Scientist: The binder covers a patch of strands and neighbouring loops on an acyl-CoA thioesterase from Gammaproteobacteria. It is a helical minibinder of 67 residues.

Target: MFEMTVEPRFAETDALGHIGNTTFPIWFEAARDPICRIFHPPMTLHDWPLILARLSIDFVAQTYLGAPVTVRTHIKRLGNSSCELVHEAWQKGAPVARATAVLVHFNYTTGRSAPIPDRVRAQLQEHLQEEPVAAAES

Starting binder: MTERQRRELRRLSRRLIRLIRRAGYTFALGGHPEQVEAFDRWSEAQEAGNFRAARRELRKLIRLYAQ

The predicted pose of the binder on its target:
């Protein structure tokens, strides 16, 4: 599991003093950097091997200026070429947003989605939290 | 797979890449669960040498990203 803390900025507020919903995709993108680095240690753009195929965000409470926001990220599921992530944003000990993101491994040389290499999969599995037991409870 | 089949899949893939790049981050917001499954099935079909399945999933992805 990965954790990132951000301080909300005045420019990120709406007219009512709440952090605007369009801010969260930006925070979540930054929160994915450790996972992106596992896929692609150089972090170089010309050969970037990932596609963000999905981002779904549930806003569960208002977020305010003046207190830090913690984003917790874990891997929920690994497919053949896909990596499903969960982002949870917390402020003052309460959840404010939850997201699902899907990264797809892509090989630019062959022009196709490609299996996650075994070395990368092994590293990603260290951060896997969604177990079949957890899925069975839902 | 034949070389002709491989060329067709590469052509479709380049089209998909252009659509993904045009759509940018905004399209990824909200994306479809079928996109995730299609990417995985595409990768599996390519590993198996299954041209028809690979083409089917690629065409699905092109449709989803085209609008």
């Amino acid at each position: 599991m990965f954790e990132m803390t951000v301080e909300p900025r005045f420019a990120e507020t709406d007219a009512l003093g709440h952090i605007g919903n369009t801010t969260f995709p930006i925070w979540f993108e930054a929160a994915r950097d450790p996972i992106c680095r596992i896929f692609h240690p150089p972090m170089t753009l010309h050969d970037w091997p990932l596609i963000l195929a999905r981002l779904s965000i549930d806003f569960v409470a208002q977020t305010y200026l003046g207190a830090p926001v913690t984003v917790r990220t874990h891997i929920k599921r690994l497919g053949n070429s896909s990596c499903e992530l969960v982002h949870e944003a917390w402020q003052k000990g309460a959840p404010v947003a939850r997201a699902t993101a899907v990264l797809v491994h892509f090989n630019y040389t062959t022009g196709r989605s490609a299996p996650i290499p075994d070395r990368v999969r092994a590293q990603l599995q260290e951060h896997l939290q969604e177990e079949p037991v957890a899925a069975a409870e839902s | 797979m034949t070389e002709r089949q491989r060329r067709e899949l590469r052509r479709l893939s380049r089209r998909l890449i252009r659509l993904i790049r045009r759509a940018g981050y905004t399209f990824a917001l909200g994306g479809h669960p079928e996109q995730v499954e299609a990417f995985d099935r595409w990768s599996e079909a390519q590993e198996a040498g299954n041209f028809r399945a690979a083409r089917r999933e690629l065409r699905k992805l092109i449709r989803l990203y085209a609008q």

Colleague: All structures and outcomes here are computed predictions, and none has been confirmed by experiment.

Scientist: Binder A28, in helix 2, rests on target L52 and shares a backbone hydrogen bond with L55. Does A28->S make predicted binding worse or better?

Colleague: Worse, most likely. No reliable pose emerges, though a hydroxyl may be unwelcome beside the target's leucines.

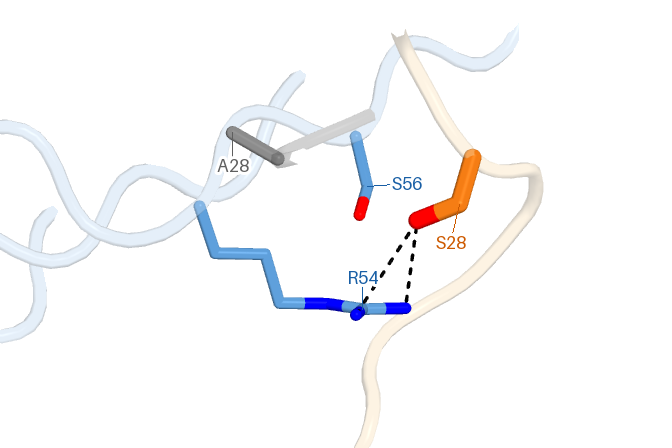
A28->S near target R54 and S56, with the old binder overlaid on the new pose: old side chain gray, new orange, target blue. In every panel, a dashed line is a polar contact in that particular model; the text counts only contacts that most of the models share.

Scientist: What is the expected outcome of pairing A28->S with T26->S, where the threonine has no steady target contact?

Colleague: Likely impaired relative to the start. The pose is again uncertain, and the extra serine offers no rescue.

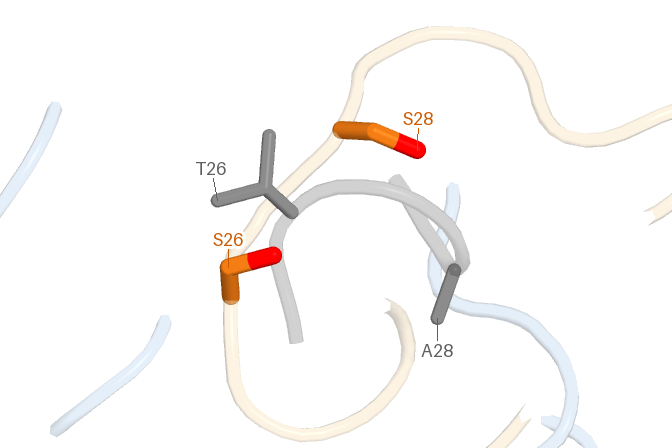
A28->S and T26->S, with the old binder overlaid on the new pose.

Scientist: Binder W42, in helix 3, lies against target F106, G111, R112 and S113. Would W42->D be expected to raise or lower binding?

Colleague: Raise it greatly, most likely, making this the best design so far. Aspartate forms a salt bridge with target R112, while binder S13 moves its hydrogen bond from the target's G111 backbone to T110. Charge pairing seems to suit this spot better than aromatic bulk.

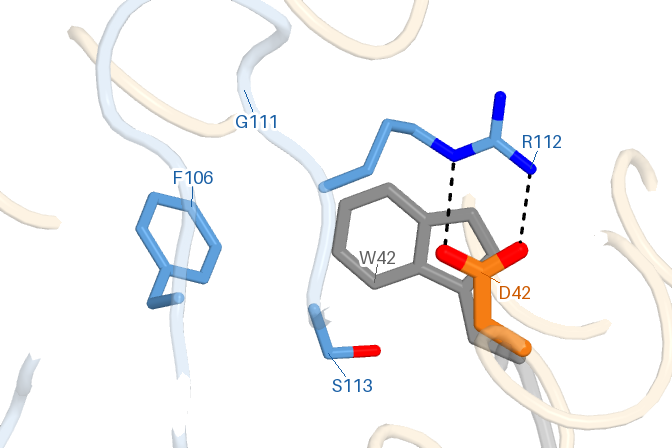
W42->D with target F106, G111, R112 and S113.

Scientist: Keeping D42, how would you classify A28->G with E44->G? The alanine contacts target L52 and L55, and the helix 3 glutamate touches N80.

Colleague: Strongly detrimental, by prediction, with no dependable pose. Glycines remove packing and may loosen both helices, but their effects cannot be separated.

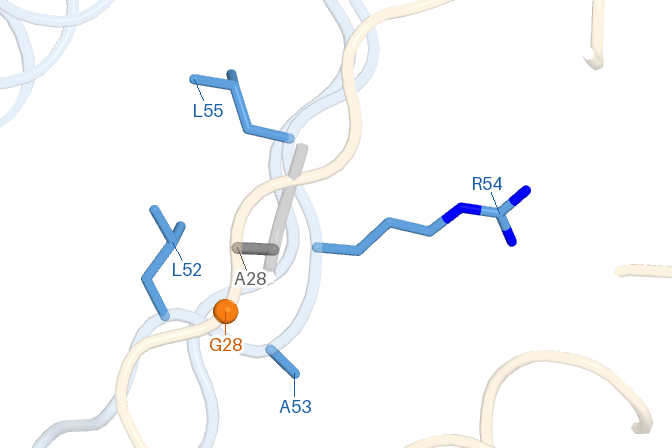
A28->G with target L52, A53, R54 and L55.

Scientist: Binder I20, in helix 1, touches target I51 and F106, while binder D42 pairs with R112. Is predicted binding worse or better with I20->L and D42->M?

Colleague: Much worse, most likely. Leucine keeps both partners, and methionine touches target R112 and S113 without a salt bridge. I suspect the missing charge, although neither change is isolated.

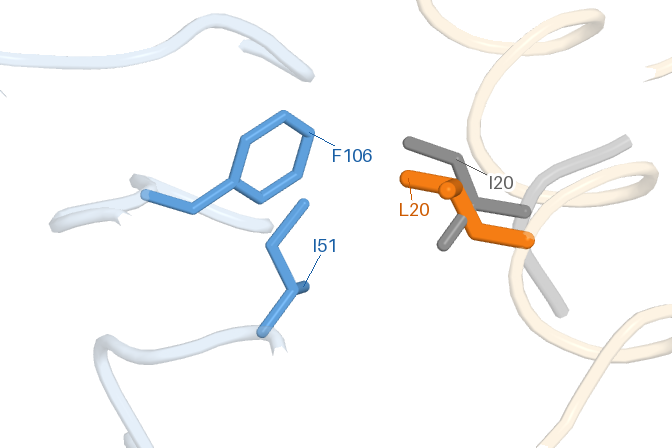
I20->L with target I51 and F106.

Scientist: Binder S43, in helix 3, hydrogen-bonds to target N80 and nestles against S113, A114 and P115. What is the expected binding outcome of S43->L?

Colleague: Likely severely impaired. Leucine touches those residues and target S81, but the N80 bond goes, as does binder F39's backbone bond to S81. The site may be too tight.

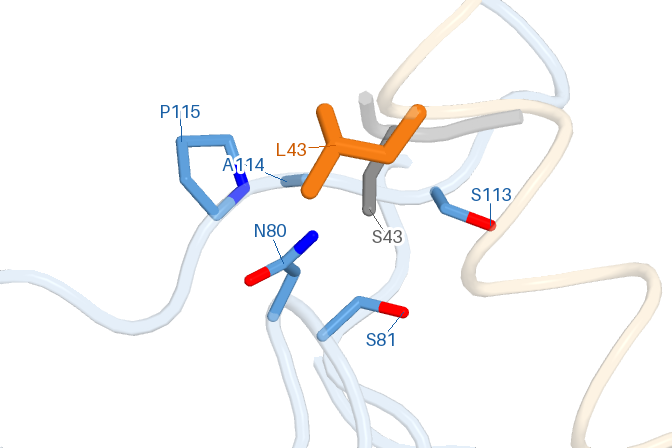
S43->L with target N80, S81, S113, A114 and P115.

Scientist: Binder D40, in helix 3, touches target G79 and hydrogen-bonds to the backbone of N80, S81 and S82, plus both serine hydroxyls. Would D40->Q raise or lower predicted binding?

Colleague: Lower it sharply, most likely, leaving no trustworthy pose. That loop probably needs a short carboxylate, which longer, neutral glutamine cannot mimic.

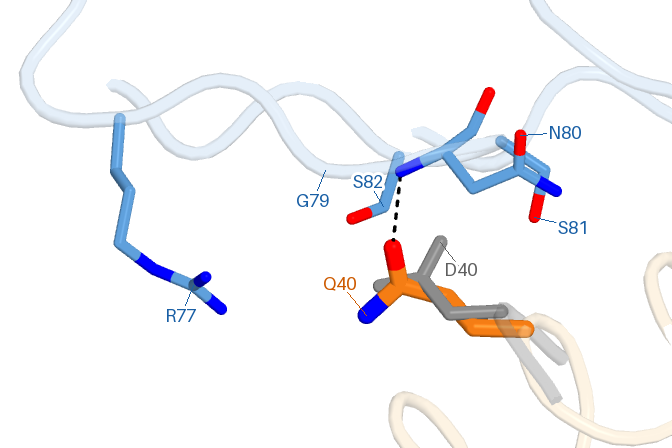
D40->Q with target R77, G79, N80, S81 and S82.

Scientist: Binder E44 leans on target N80. Is E44->D enhancing, neutral or detrimental?

Colleague: Detrimental, by prediction. Aspartate keeps that contact and adds a hydrogen bond to N80, so the contacts don't explain the decline.

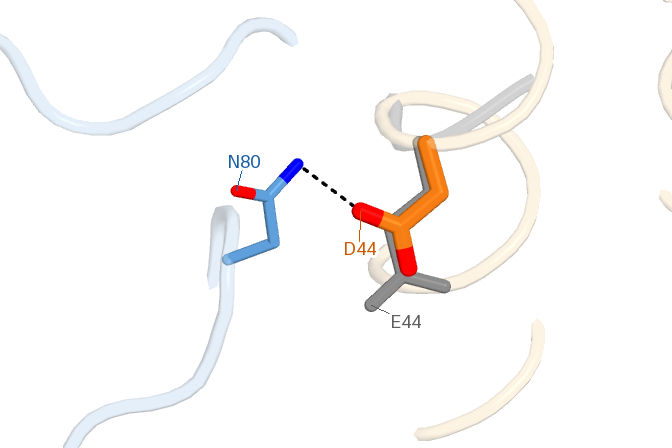
E44->D with target N80.

Scientist: Is modelled binding worse or better with S43->N, replacing the serine bonded to target N80?

Colleague: Far worse, most likely. Asparagine bonds to target N80 and the S113 backbone, but binder E44 and E47 lose N80, and F39 loses its bond to S81. As with leucine, extra size probably disturbs the neighbours.

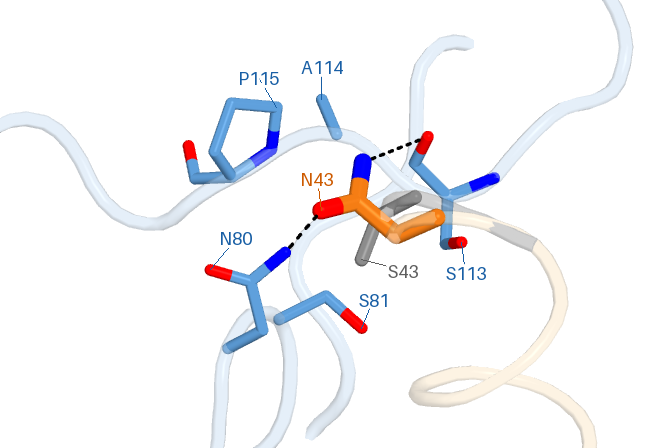
S43->N with target N80, S81, S113, A114 and P115.

Scientist: Binder F39, in helix 3, sits among target I51, V104, F106 and S113. What binding outcome is expected for F39->L?

Colleague: Likely impaired. Leucine retains the backbone bonds to target S81 and S113 but no longer reaches I51. The ring seems to fill this hydrophobic patch better.

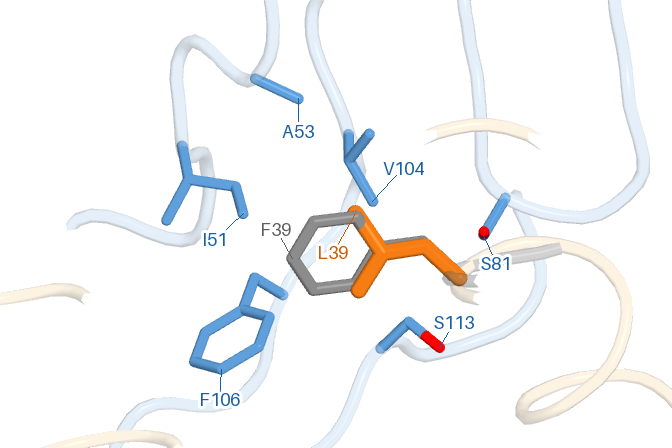
F39->L with target I51, V104, F106 and S113.

Scientist: Binder P33, in helix 3, touches target R54, and binder L58, in helix 4, touches R112. Would P33->L with L58->I be expected to raise or lower binding?

Colleague: Lower it substantially, most likely. The binder cannot be placed reliably. Losing proline's rigidity or adding a beta-branched residue could disturb the helices, and either might be responsible.

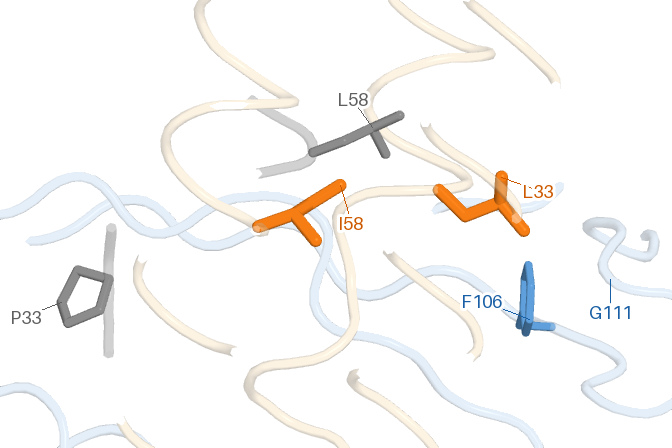
P33->L and L58->I with target F106 and G111, the old binder overlaid on the new pose.

Scientist: How would you classify I20->F, where isoleucine meets target I51 and F106?

Colleague: Detrimental to predicted affinity. Phenylalanine keeps only F106, and binder Q35 loses its bond to target A53. The ring may fit awkwardly.

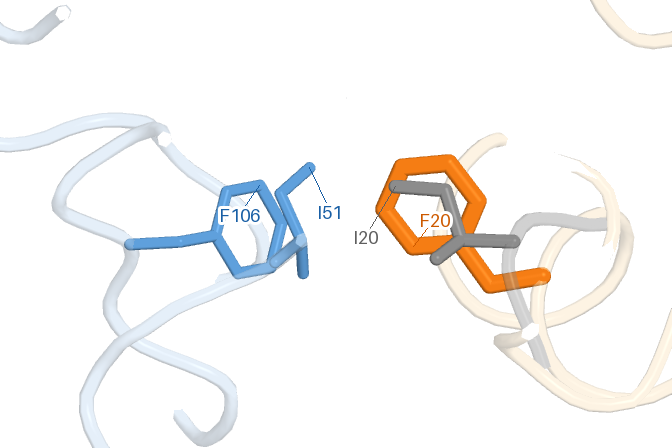
I20->F with target I51 and F106.

Scientist: Binder Q35, in helix 3, hydrogen-bonds to the target's A53 backbone. Is predicted binding worse or better with Q35->Y?

Colleague: Worse, most likely. Tyrosine finds no lasting contact, and binder G30 and G31 lose backbone bonds to target L55 and R54. Glutamine may help hold that stretch against the strand.

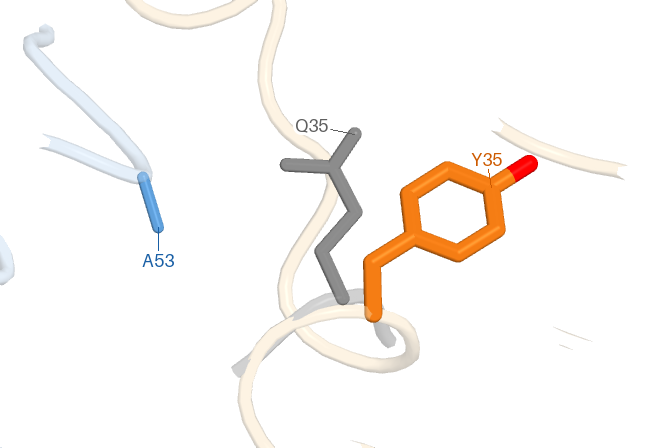
Q35->Y with target A53.

Scientist: Binder Q46, in helix 3, touches target R112 and bonds to the S113 backbone. What is the expected binding outcome of Q46->E?

Colleague: Likely comparable to the best design so far, so glutamine stays. Glutamate gains a salt bridge with R112 but gives up the S113 bond, perhaps an even trade.

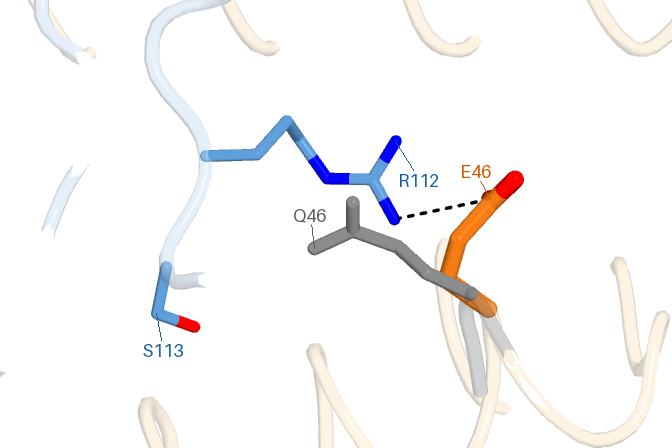
Q46->E with target R112 and S113.

Scientist: Binder G31, in a loop, bonds through its backbone to target R54. Would G31->V raise or lower predicted binding?

Colleague: Lower it greatly, most likely. Valine only grazes R54, and binder A28, L29 and G30 lose contacts with target L55. The turn may need a shape that glycine adopts more easily.

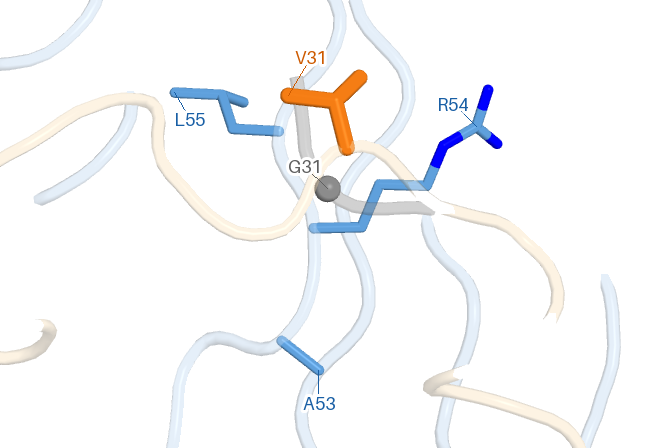
G31->V with target A53, R54 and L55.

Scientist: Binder I17, in helix 1, contacts target F106, Y108 and G111, while binder T26 has no steady partner. How would you classify I17->L with T26->S?

Colleague: Enhancing, by prediction, so both join D42 in the best design so far. Leucine keeps the same partners and serine still has none. The contacts don't reveal why it improves, or which change helps.

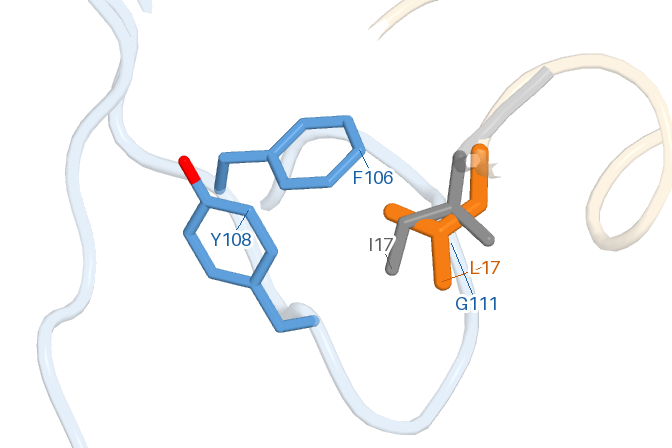
I17->L with target F106, Y108 and G111.

Scientist: Binder G30, ending helix 2, brushes target L55, and binder D42 pairs with R112. Is modelled binding worse or better with G30->E and D42->W?

Colleague: Much worse, most likely. The pose shifts, with glutamate's backbone bonding to target R54 and tryptophan lying on F106, R112 and S113. Losing the salt bridge plausibly contributes, but the glutamate's share is unknown.

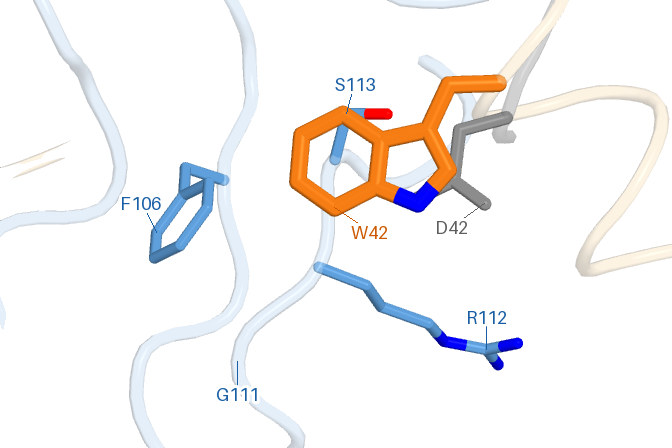
D42->W with target F106, G111, R112 and S113.

Scientist: Binder A28 still contacts target L52 and L55. What binding outcome is expected of A28->S in this newer background?

Colleague: Likely impaired. Serine hardly reaches either leucine and lacks the backbone bond, again suggesting that this spot prefers a nonpolar methyl group.

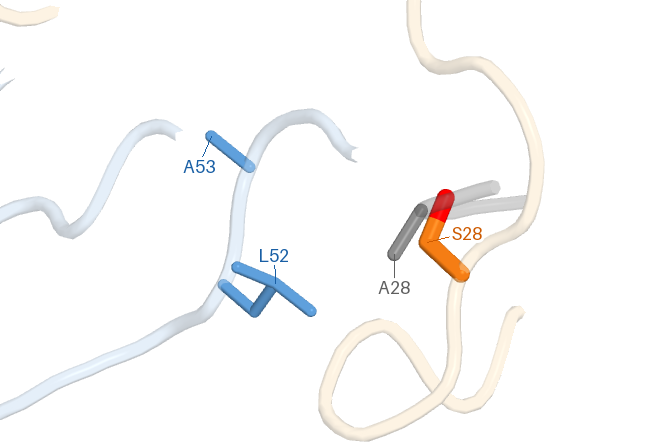
A28->S with target L52 and A53.

Scientist: Binder L29, in helix 2, rests on target L55, and binder D42 pairs with R112. Would L29->K with D42->W be expected to raise or lower binding?

Colleague: Lower it markedly, most likely. In a shifted pose, lysine touches target D58 instead, and tryptophan covers F106, R112 and S113. Losing the hydrophobic contact and the salt bridge may both matter.

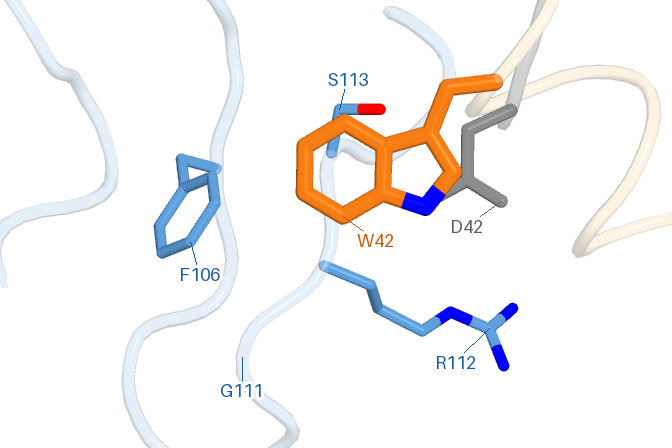
D42->W with target F106, G111, R112 and S113.

Scientist: Which design is best overall?

Colleague: The one carrying I17->L, T26->S and W42->D. Its interface is confidently modelled, and its predicted binding is far better than the start's.

Final binder: MTERQRRELRRLSRRLLRLIRRAGYSFALGGHPEQVEAFDRDSEAQEAGNFRAARRELRKLIRLYAQ

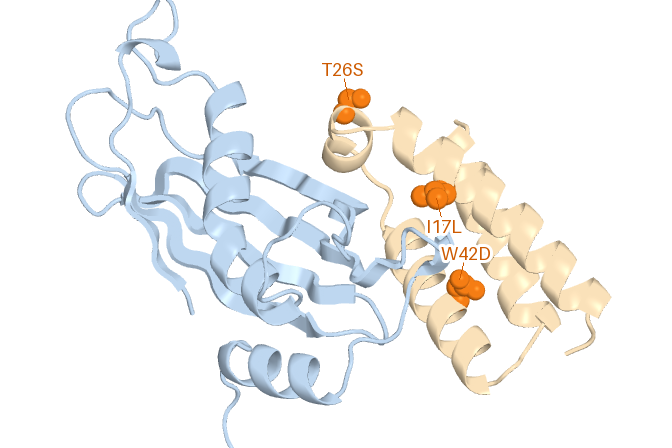
The final complex, target pale blue and binder pale orange, with changed side chains as orange spheres.

Scientist: What does this target want from a binder?

Colleague: The predictions favor short acidic side chains on helix 3: D40 to grip the target's N80 to S82 and pair with R77, and D42 to meet R112. Nearby on the binder, they favor a small serine at 43 and glutamate over aspartate at 44, while 46 accepts glutamine or glutamate.

The target's hydrophobic patch around I51, V104 and F106 is best covered by aromatic F39 with aliphatic I20 and L17. Along the target strand from L52 to L55, the favored arrangement has small nonpolar A28, hydrophobic L29, flexible G31 and hydrogen-bonding Q35.

The predictions argue against bulk at binder positions 31, 42 and 43, aromatics at 20 and 35, serine at 28 and glutamine at 40. An added hydrogen bond or salt bridge does not by itself improve predicted binding.